Side-chain substitutions in a minibinder against a Thiomicrospira ankyrin

The target is an ankyrin from Thiomicrospira, with the sequence: MALFSADTTLREPFSLLVGKLLSEEGIKAEDVFFHALESEADAQMNYWVVRLLIERKAVDPLLAISQDAVGAAVKPLHAACLLHNIGALAALLDIKAYEASPLGKDYLAALRICQKQGFDQGAGLMMAHAKKLDFLDALLMTLQGLKPH

The starting minibinder is: MSRSRRRRRSRRERERLRRELLNGTPNPYVRGFVDSIFDAALGYSHSPDSRLGRALRWFRDNA

Computed backbone of the complex, before any changes:
Amino acid sequence: MALFSADTTLREPFSLLVGKLLSEEGIKAEDVFFHALESEADAQMNYWVVRLLIERKAVDPLLAISQDAVGAAVKPLHAACLLHNIGALAALLDIKAYEASPLGKDYLAALRICQKQGFDQGAGLMMAHAKKLDFLDALLMTLQGLKPH
Amino acid sequence: MSRSRRRRRSRRERERLRRELLNGTPNPYVRGFVDSIFDAALGYSHSPDSRLGRALRWFRDNA
């Protein structure tokens, strides 16, 4: 199973697009962000839009997303898992909060969402991220209800 | 200027921007995103019946 990998040749075209969109008076960064989370289009498109919005500090990637009509709220990491959006998930995993501790409550909840929904590509990406940071064994123990060493 | 004229003007301005972005952007990934964001900006992305709305409903009911 191949894991998602960003195509860095797309960074510049998407940087120009995002910059131009954000300079337009009638376009809100949050709407671009929500669209990239919902989009079923290409994973590279979703990755670069989300990553660039975060890099530009145009959105808060830790701020909960809610709809009053539904009566629920989730963080962007959880939304990407719920929407099976591998590109957005990959971009969100690169933020400092998830590099500092992939054992936090939000990270564990997102991984459990992936598992409950059968989003194997997302679960694989999150476990690979934890492995890169040397947290995989601790993560797996925590998911089993065991305390890491 | 009436409220309906301002709305028509704003819609025309958005359509002009969309066309400018599409004409200046030969990359198919960028073109695909431009096409989809302008459809969403017409007011469908915040509906409880959207993919995000349904995802929030699933989370409420199953998590």

All structures and binding changes described here are computed predictions, not laboratory measurements.

(1) The substitutions I37L and L56I are together expected to weaken binding. In the starting design, I37 on helix 2 rests against target V32 and H35, while L56 on helix 3 fits among target Q67, V70, A72, A73 and V74. The mutant cannot be placed reliably. Both substitutions merely move a branch point, suggesting that shape matters at one site or both.

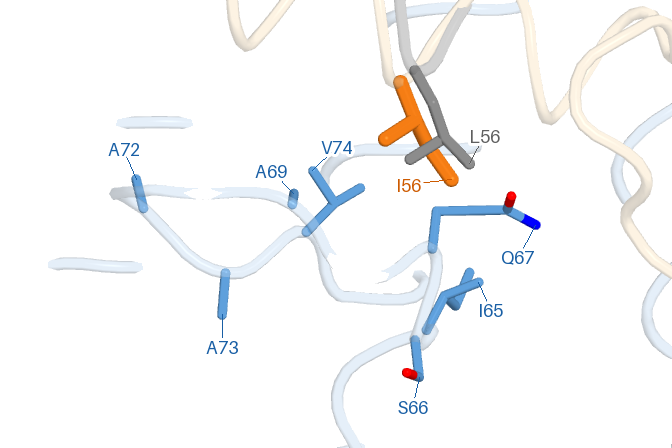
L56I near target Q67, A72 and V74, with the old side chain gray, the new one orange and target residues blue. These views use one predicted model apiece and draw its polar contacts as dashes; the description keeps to bonds found in a majority of the models.

(2) Calculations indicate that F59I disfavors complex formation. The F59 ring, on helix 3, lies against a hydrophobic patch formed by target V74, L82 and I113. The mutant has no dependable pose, but isoleucine is probably too small to span that patch.

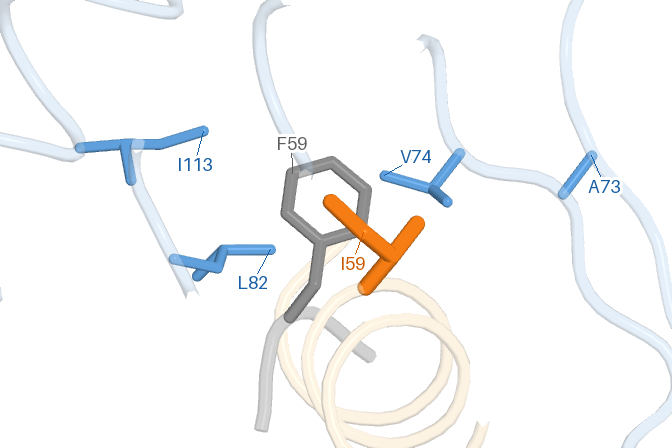
F59I beside target V74, L82 and I113.

(3) For F59K, the predicted effect on binding is unfavorable. Its contacts are uncertain, but lysine would bring a charge to the nonpolar patch that phenylalanine covers, where shedding water is likely to be costly.

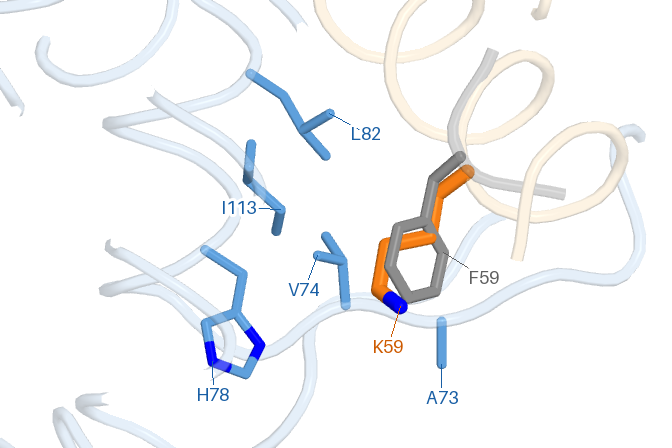
F59K beside target V74, H78, L82 and I113.

(4) As modelled, S50I with L56F appears to compromise binding severely, and no clear pose emerges. Isoleucine cannot make the side-chain hydrogen bond from binder loop residue S50 to target E38, and phenylalanine may crowd the target strands that accommodate L56. Their contributions cannot be separated.

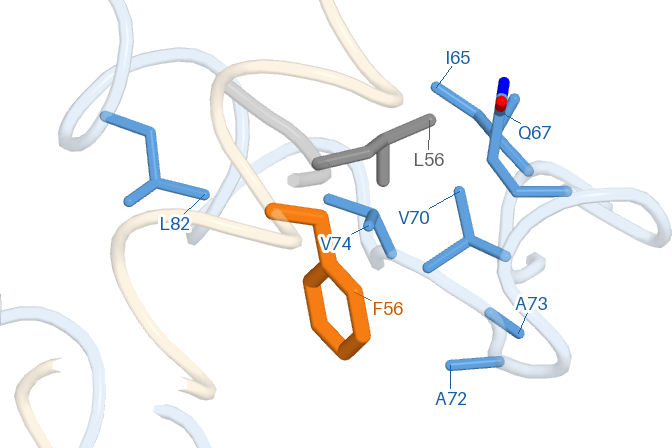
L56F among target Q67, V70, A72 and V74.

(5) Under F33W, predicted affinity hardly moves. F33, on helix 2, sits among target F14, L17, V32, H35, A36, M45 and V49. Tryptophan keeps most of these neighbors, exchanging target V32 for L21, so the pocket apparently accepts a larger ring without rewarding it. The starting design remains the running best.

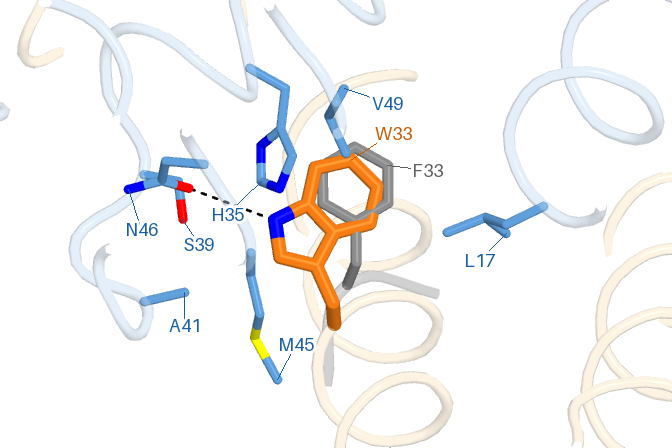
F33W among target L17, H35, M45 and V49.

(6) R57W with R60Q is expected to weaken binding. On helix 3, R57 only grazes target V70, whereas R60 hydrogen-bonds to that residue's backbone and leans on target A72. The shorter glutamine may miss this bond, although the mutant's placement is uncertain and tryptophan could also contribute.

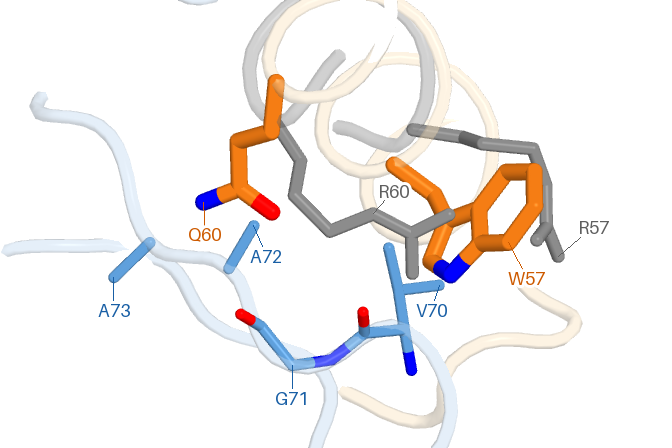
R57W and R60Q, laid onto the earlier design's pose, near target V70 and A72.

(7) Calculations indicate that R51N with R60Q disfavors the complex, leaving its geometry unresolved. R51, on helix 3, forms a salt bridge with target E40 and hydrogen-bonds to the backbone of target E38 and L83. Asparagine lacks its charge and reach, so this mutant plausibly loosens two arginine anchors at once.

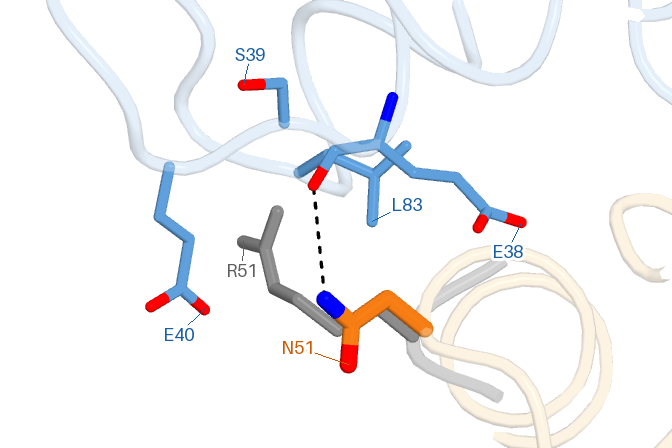
R51N near target E38, E40 and L83.

(8) For S45G, the computed effect on binding is unfavorable. Binder loop residue S45 only brushes target E38 and Q67, and the mutant yields no trustworthy pose, so contacts do not explain the result. Glycine may make the loop too flexible.

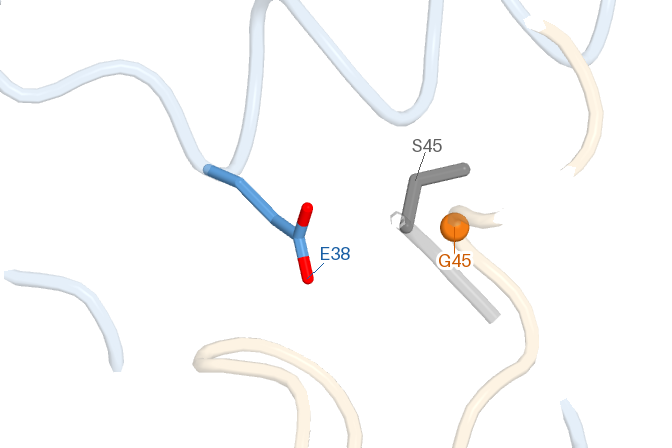
S45G beside target E38.

(9) In the predictions, R60V appears to compromise binding. Valine has no side-chain donor to replace the hydrogen bond from R60 to the backbone of target V70, and it suits helices less well. Either could account for the loss, though the new contacts are unknown.

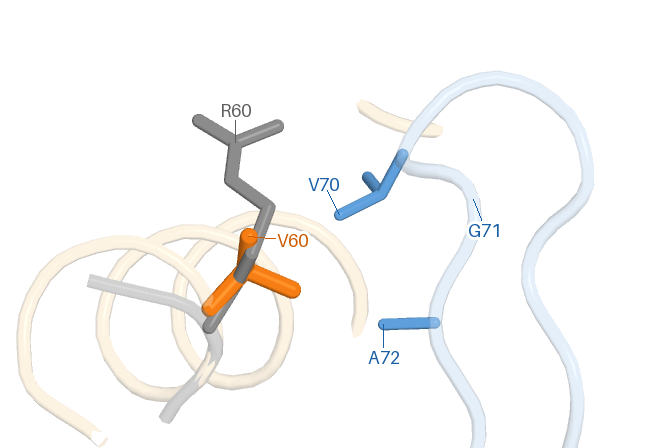
R60V near target V70, G71 and A72.

(10) Under N27H and G32R, predicted affinity rises. In the binder loop before helix 2, H27 settles against target L10 and P13, which asparagine scarcely reaches. On helix 2, R32 supplies a side chain where glycine has none, forming a salt bridge with target D42 and lying against M45. Either substitution could drive the gain, and both enter the running best.

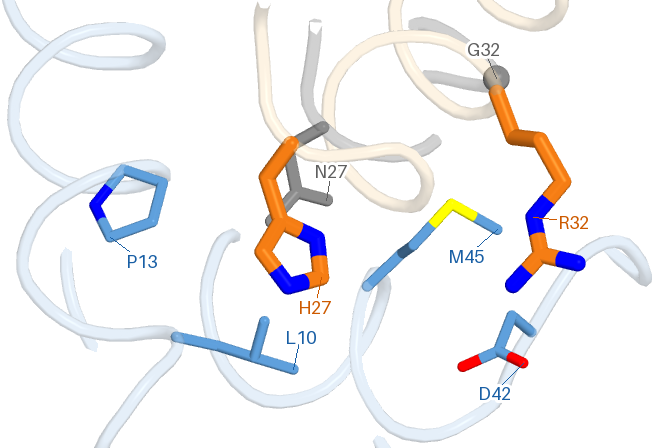
N27H and G32R with target L10, P13, D42 and M45.

(11) L52Q with G53S is expected to weaken binding greatly. On helix 3, L52 contacts target E38 and I65 and hydrogen-bonds to E38 through its own backbone, while G53 skims target Q67 and V70. The mutant finds no convincing pose. Glutamine may spoil the nonpolar contact, or serine may crowd a close approach.

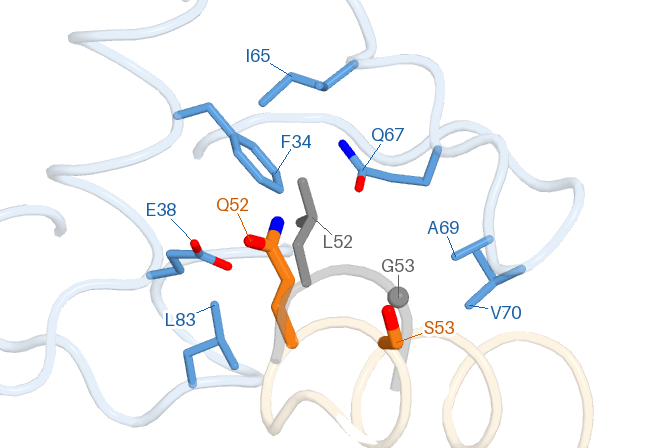
L52Q and G53S near target E38, I65, Q67 and V70.

(12) Calculations indicate that F33Y favors complex formation. Tyrosine preserves the ring's contacts with target F14, L17, H35, M45 and V49 and adds A41. Elsewhere, binder L42 gains target V32 and H35, although S50 loses its hydrogen bond to target E38. No hydrogen bond to the new hydroxyl is evident, so the benefit may lie in packing. Y33 joins the running best.

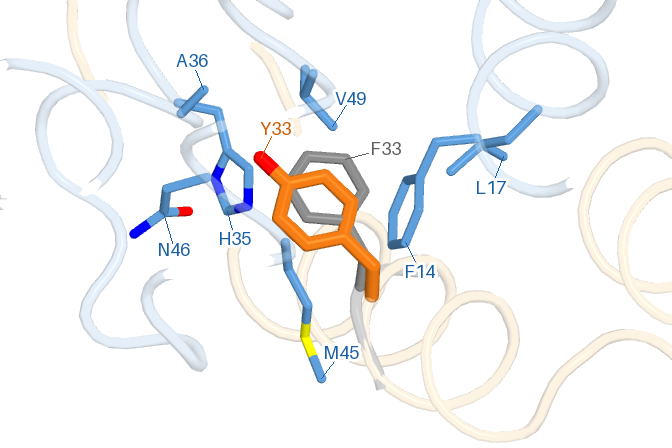
F33Y among target F14, L17, H35, M45 and V49.

(13) For L21E with R60M, the predicted effect is strongly unfavorable, with no reliable placement. Binder L21, on helix 1, rests on target L17 and K20, so glutamate would put a charge on a largely nonpolar contact. Methionine, meanwhile, cannot reproduce arginine's hydrogen bond to target V70. Both changes may contribute.

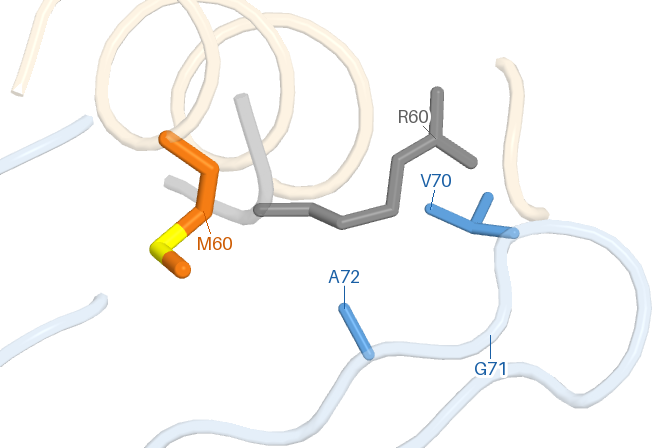
R60M, laid onto the earlier design's pose, near target V70 and A72.

(14) As modelled, F59H appears to compromise binding. Histidine retains target V74, L82 and I113 and adds D68, but binder S45 and H46 lose hydrogen bonds to target Q67 and D31, respectively. Taken with isoleucine and lysine, this suggests that the patch prefers a side chain both aromatic and strongly hydrophobic.

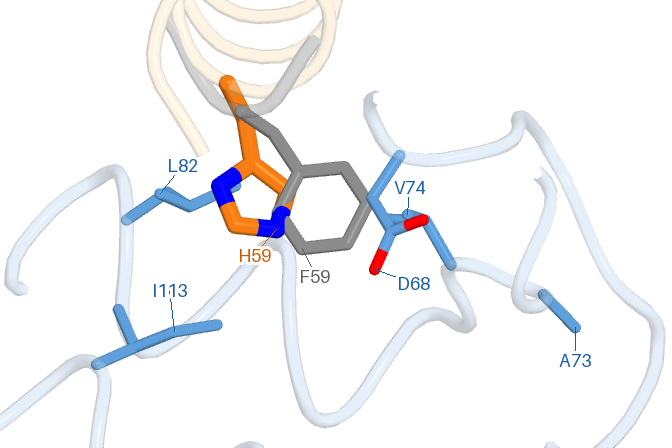
F59H beside target D68, V74, L82 and I113.

(15) Under V34T, computed affinity falls sharply. V34, on helix 2, makes only glancing contact with target L17, and threonine engages it more fully, so the local contact does not explain the drop. The polar substitution may shift the helix, since binder Y33 loses target A41 and binder L42 loses target V32 and H35.

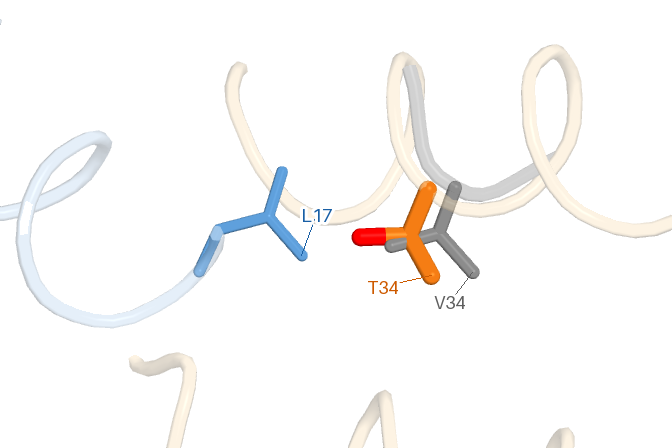
V34T beside target L17.

(16) Y33M with A55M is expected to weaken binding. M33 keeps target F14 and M45 and gains D42, but gives up L17, H35, A41 and V49. On helix 3, M55 extends alanine's contact with target L83 to V74, A79 and L82. Losing the ring may outweigh this added packing, though neither substitution is tested alone.

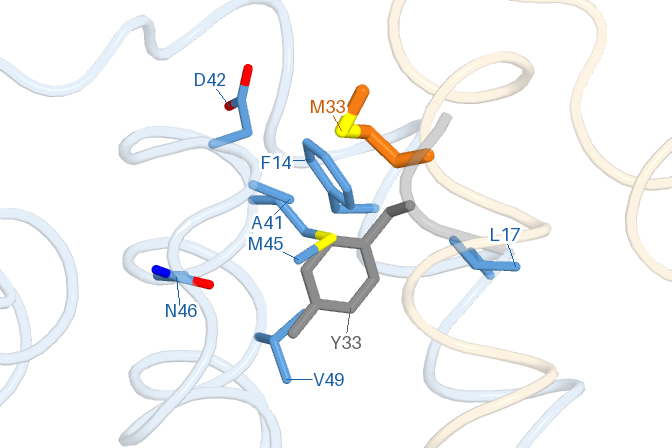
Y33M among target F14, L17, D42 and M45.

(17) Calculations indicate that R9L with I37N favors complex formation. Binder loop residue R9 has no persistent partner, whereas L9 lies against target G26 and I27. I37 touches target L21 in the running best, while N37 instead meets target H35 and hydrogen-bonds to S39. The nonpolar contact, the polar one or both may help, and the pair is carried forward.

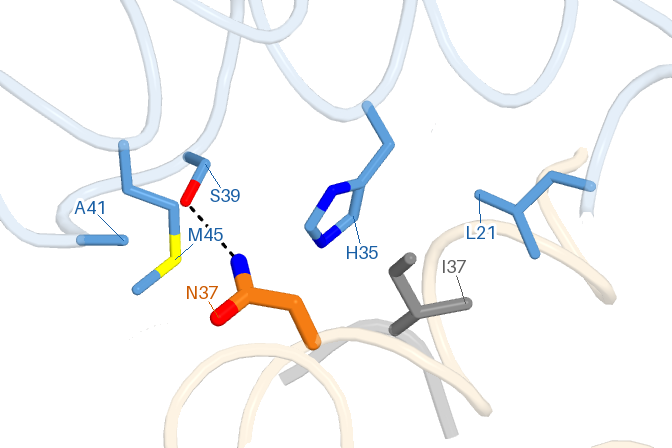
I37N near target L21, H35 and S39.

(18) For R3E with Y33A, the modelled effect is strongly unfavorable. Binder position 3 has no lasting target contact with either side chain. Y33 now touches target L17, L21, M45 and V49, whereas alanine reaches only F14 and M45. An underfilled pocket is the likelier cause, although the charge reversal cannot be excluded.

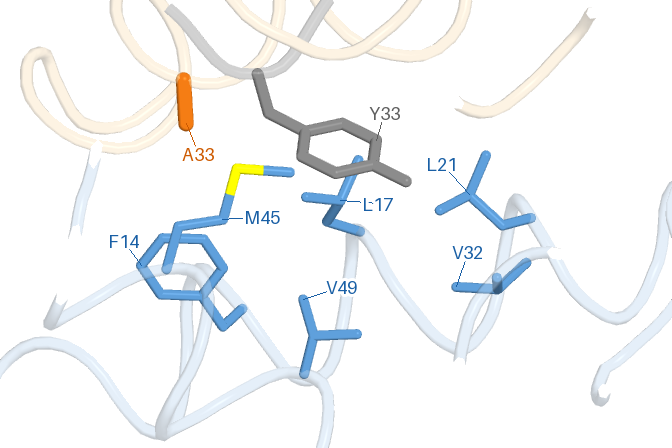
Y33A among target F14, L17, L21, M45 and V49.

(19) In the predictions, N37F appears to compromise binding severely. Phenylalanine keeps target H35 and adds L21, I27 and V32, but forfeits the hydrogen bond to target S39. Binder Y33 and L42 also lose target L21 and I27, respectively, suggesting that the ring displaces its own neighbors.

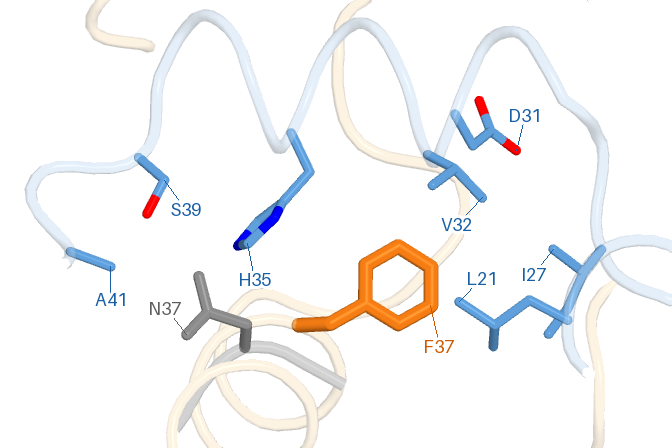
N37F among target L21, I27, V32, H35 and S39.

The best design overall is mutant 17, which carries R9L, N27H, G32R, F33Y and I37N. It is predicted to bind far better than the starting design, through a confidently modelled interface. Its sequence is: MSRSRRRRLSRRERERLRRELLNGTPHPYVRRYVDSNFDAALGYSHSPDSRLGRALRWFRDNA

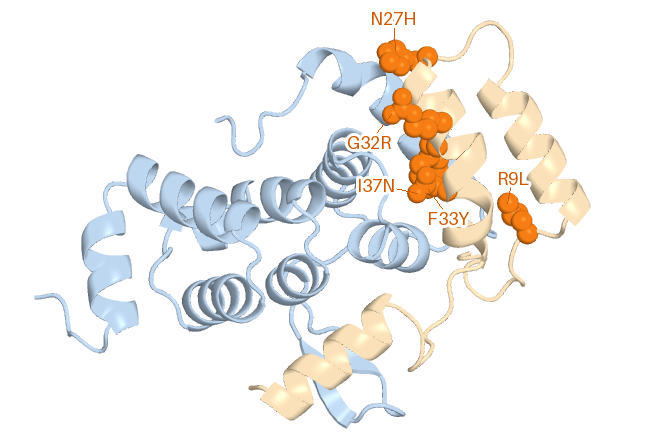
The final complex, with the target pale blue, the binder pale orange and side chains that differ from the start as orange spheres.

The predictions favor a binder with two aromatic anchors. Binder position 33 needs a ring against target L17, M45 and V49, with tyrosine the best of those tried. Position 59 prefers phenylalanine against target V74, L82 and I113. The favored design also keeps leucine at binder positions 21, 52 and 56, although these are varied only in paired substitutions.

Around this core, the predictions favor polar side chains with specific partners: R60 for the backbone of target V70, R51 for target E40, R32 for target D42 and N37 for target S39. Binder L9 and H27 add packing from the loops. Of these, only R60 and N37 are probed by single substitutions.

The predictions argue against shrinking either aromatic anchor, placing a polar or charged residue at binder position 59, or putting a bulky ring at 37. They also disfavor threonine at 34 and glycine at 45, so a position with little target contact is not necessarily free to change.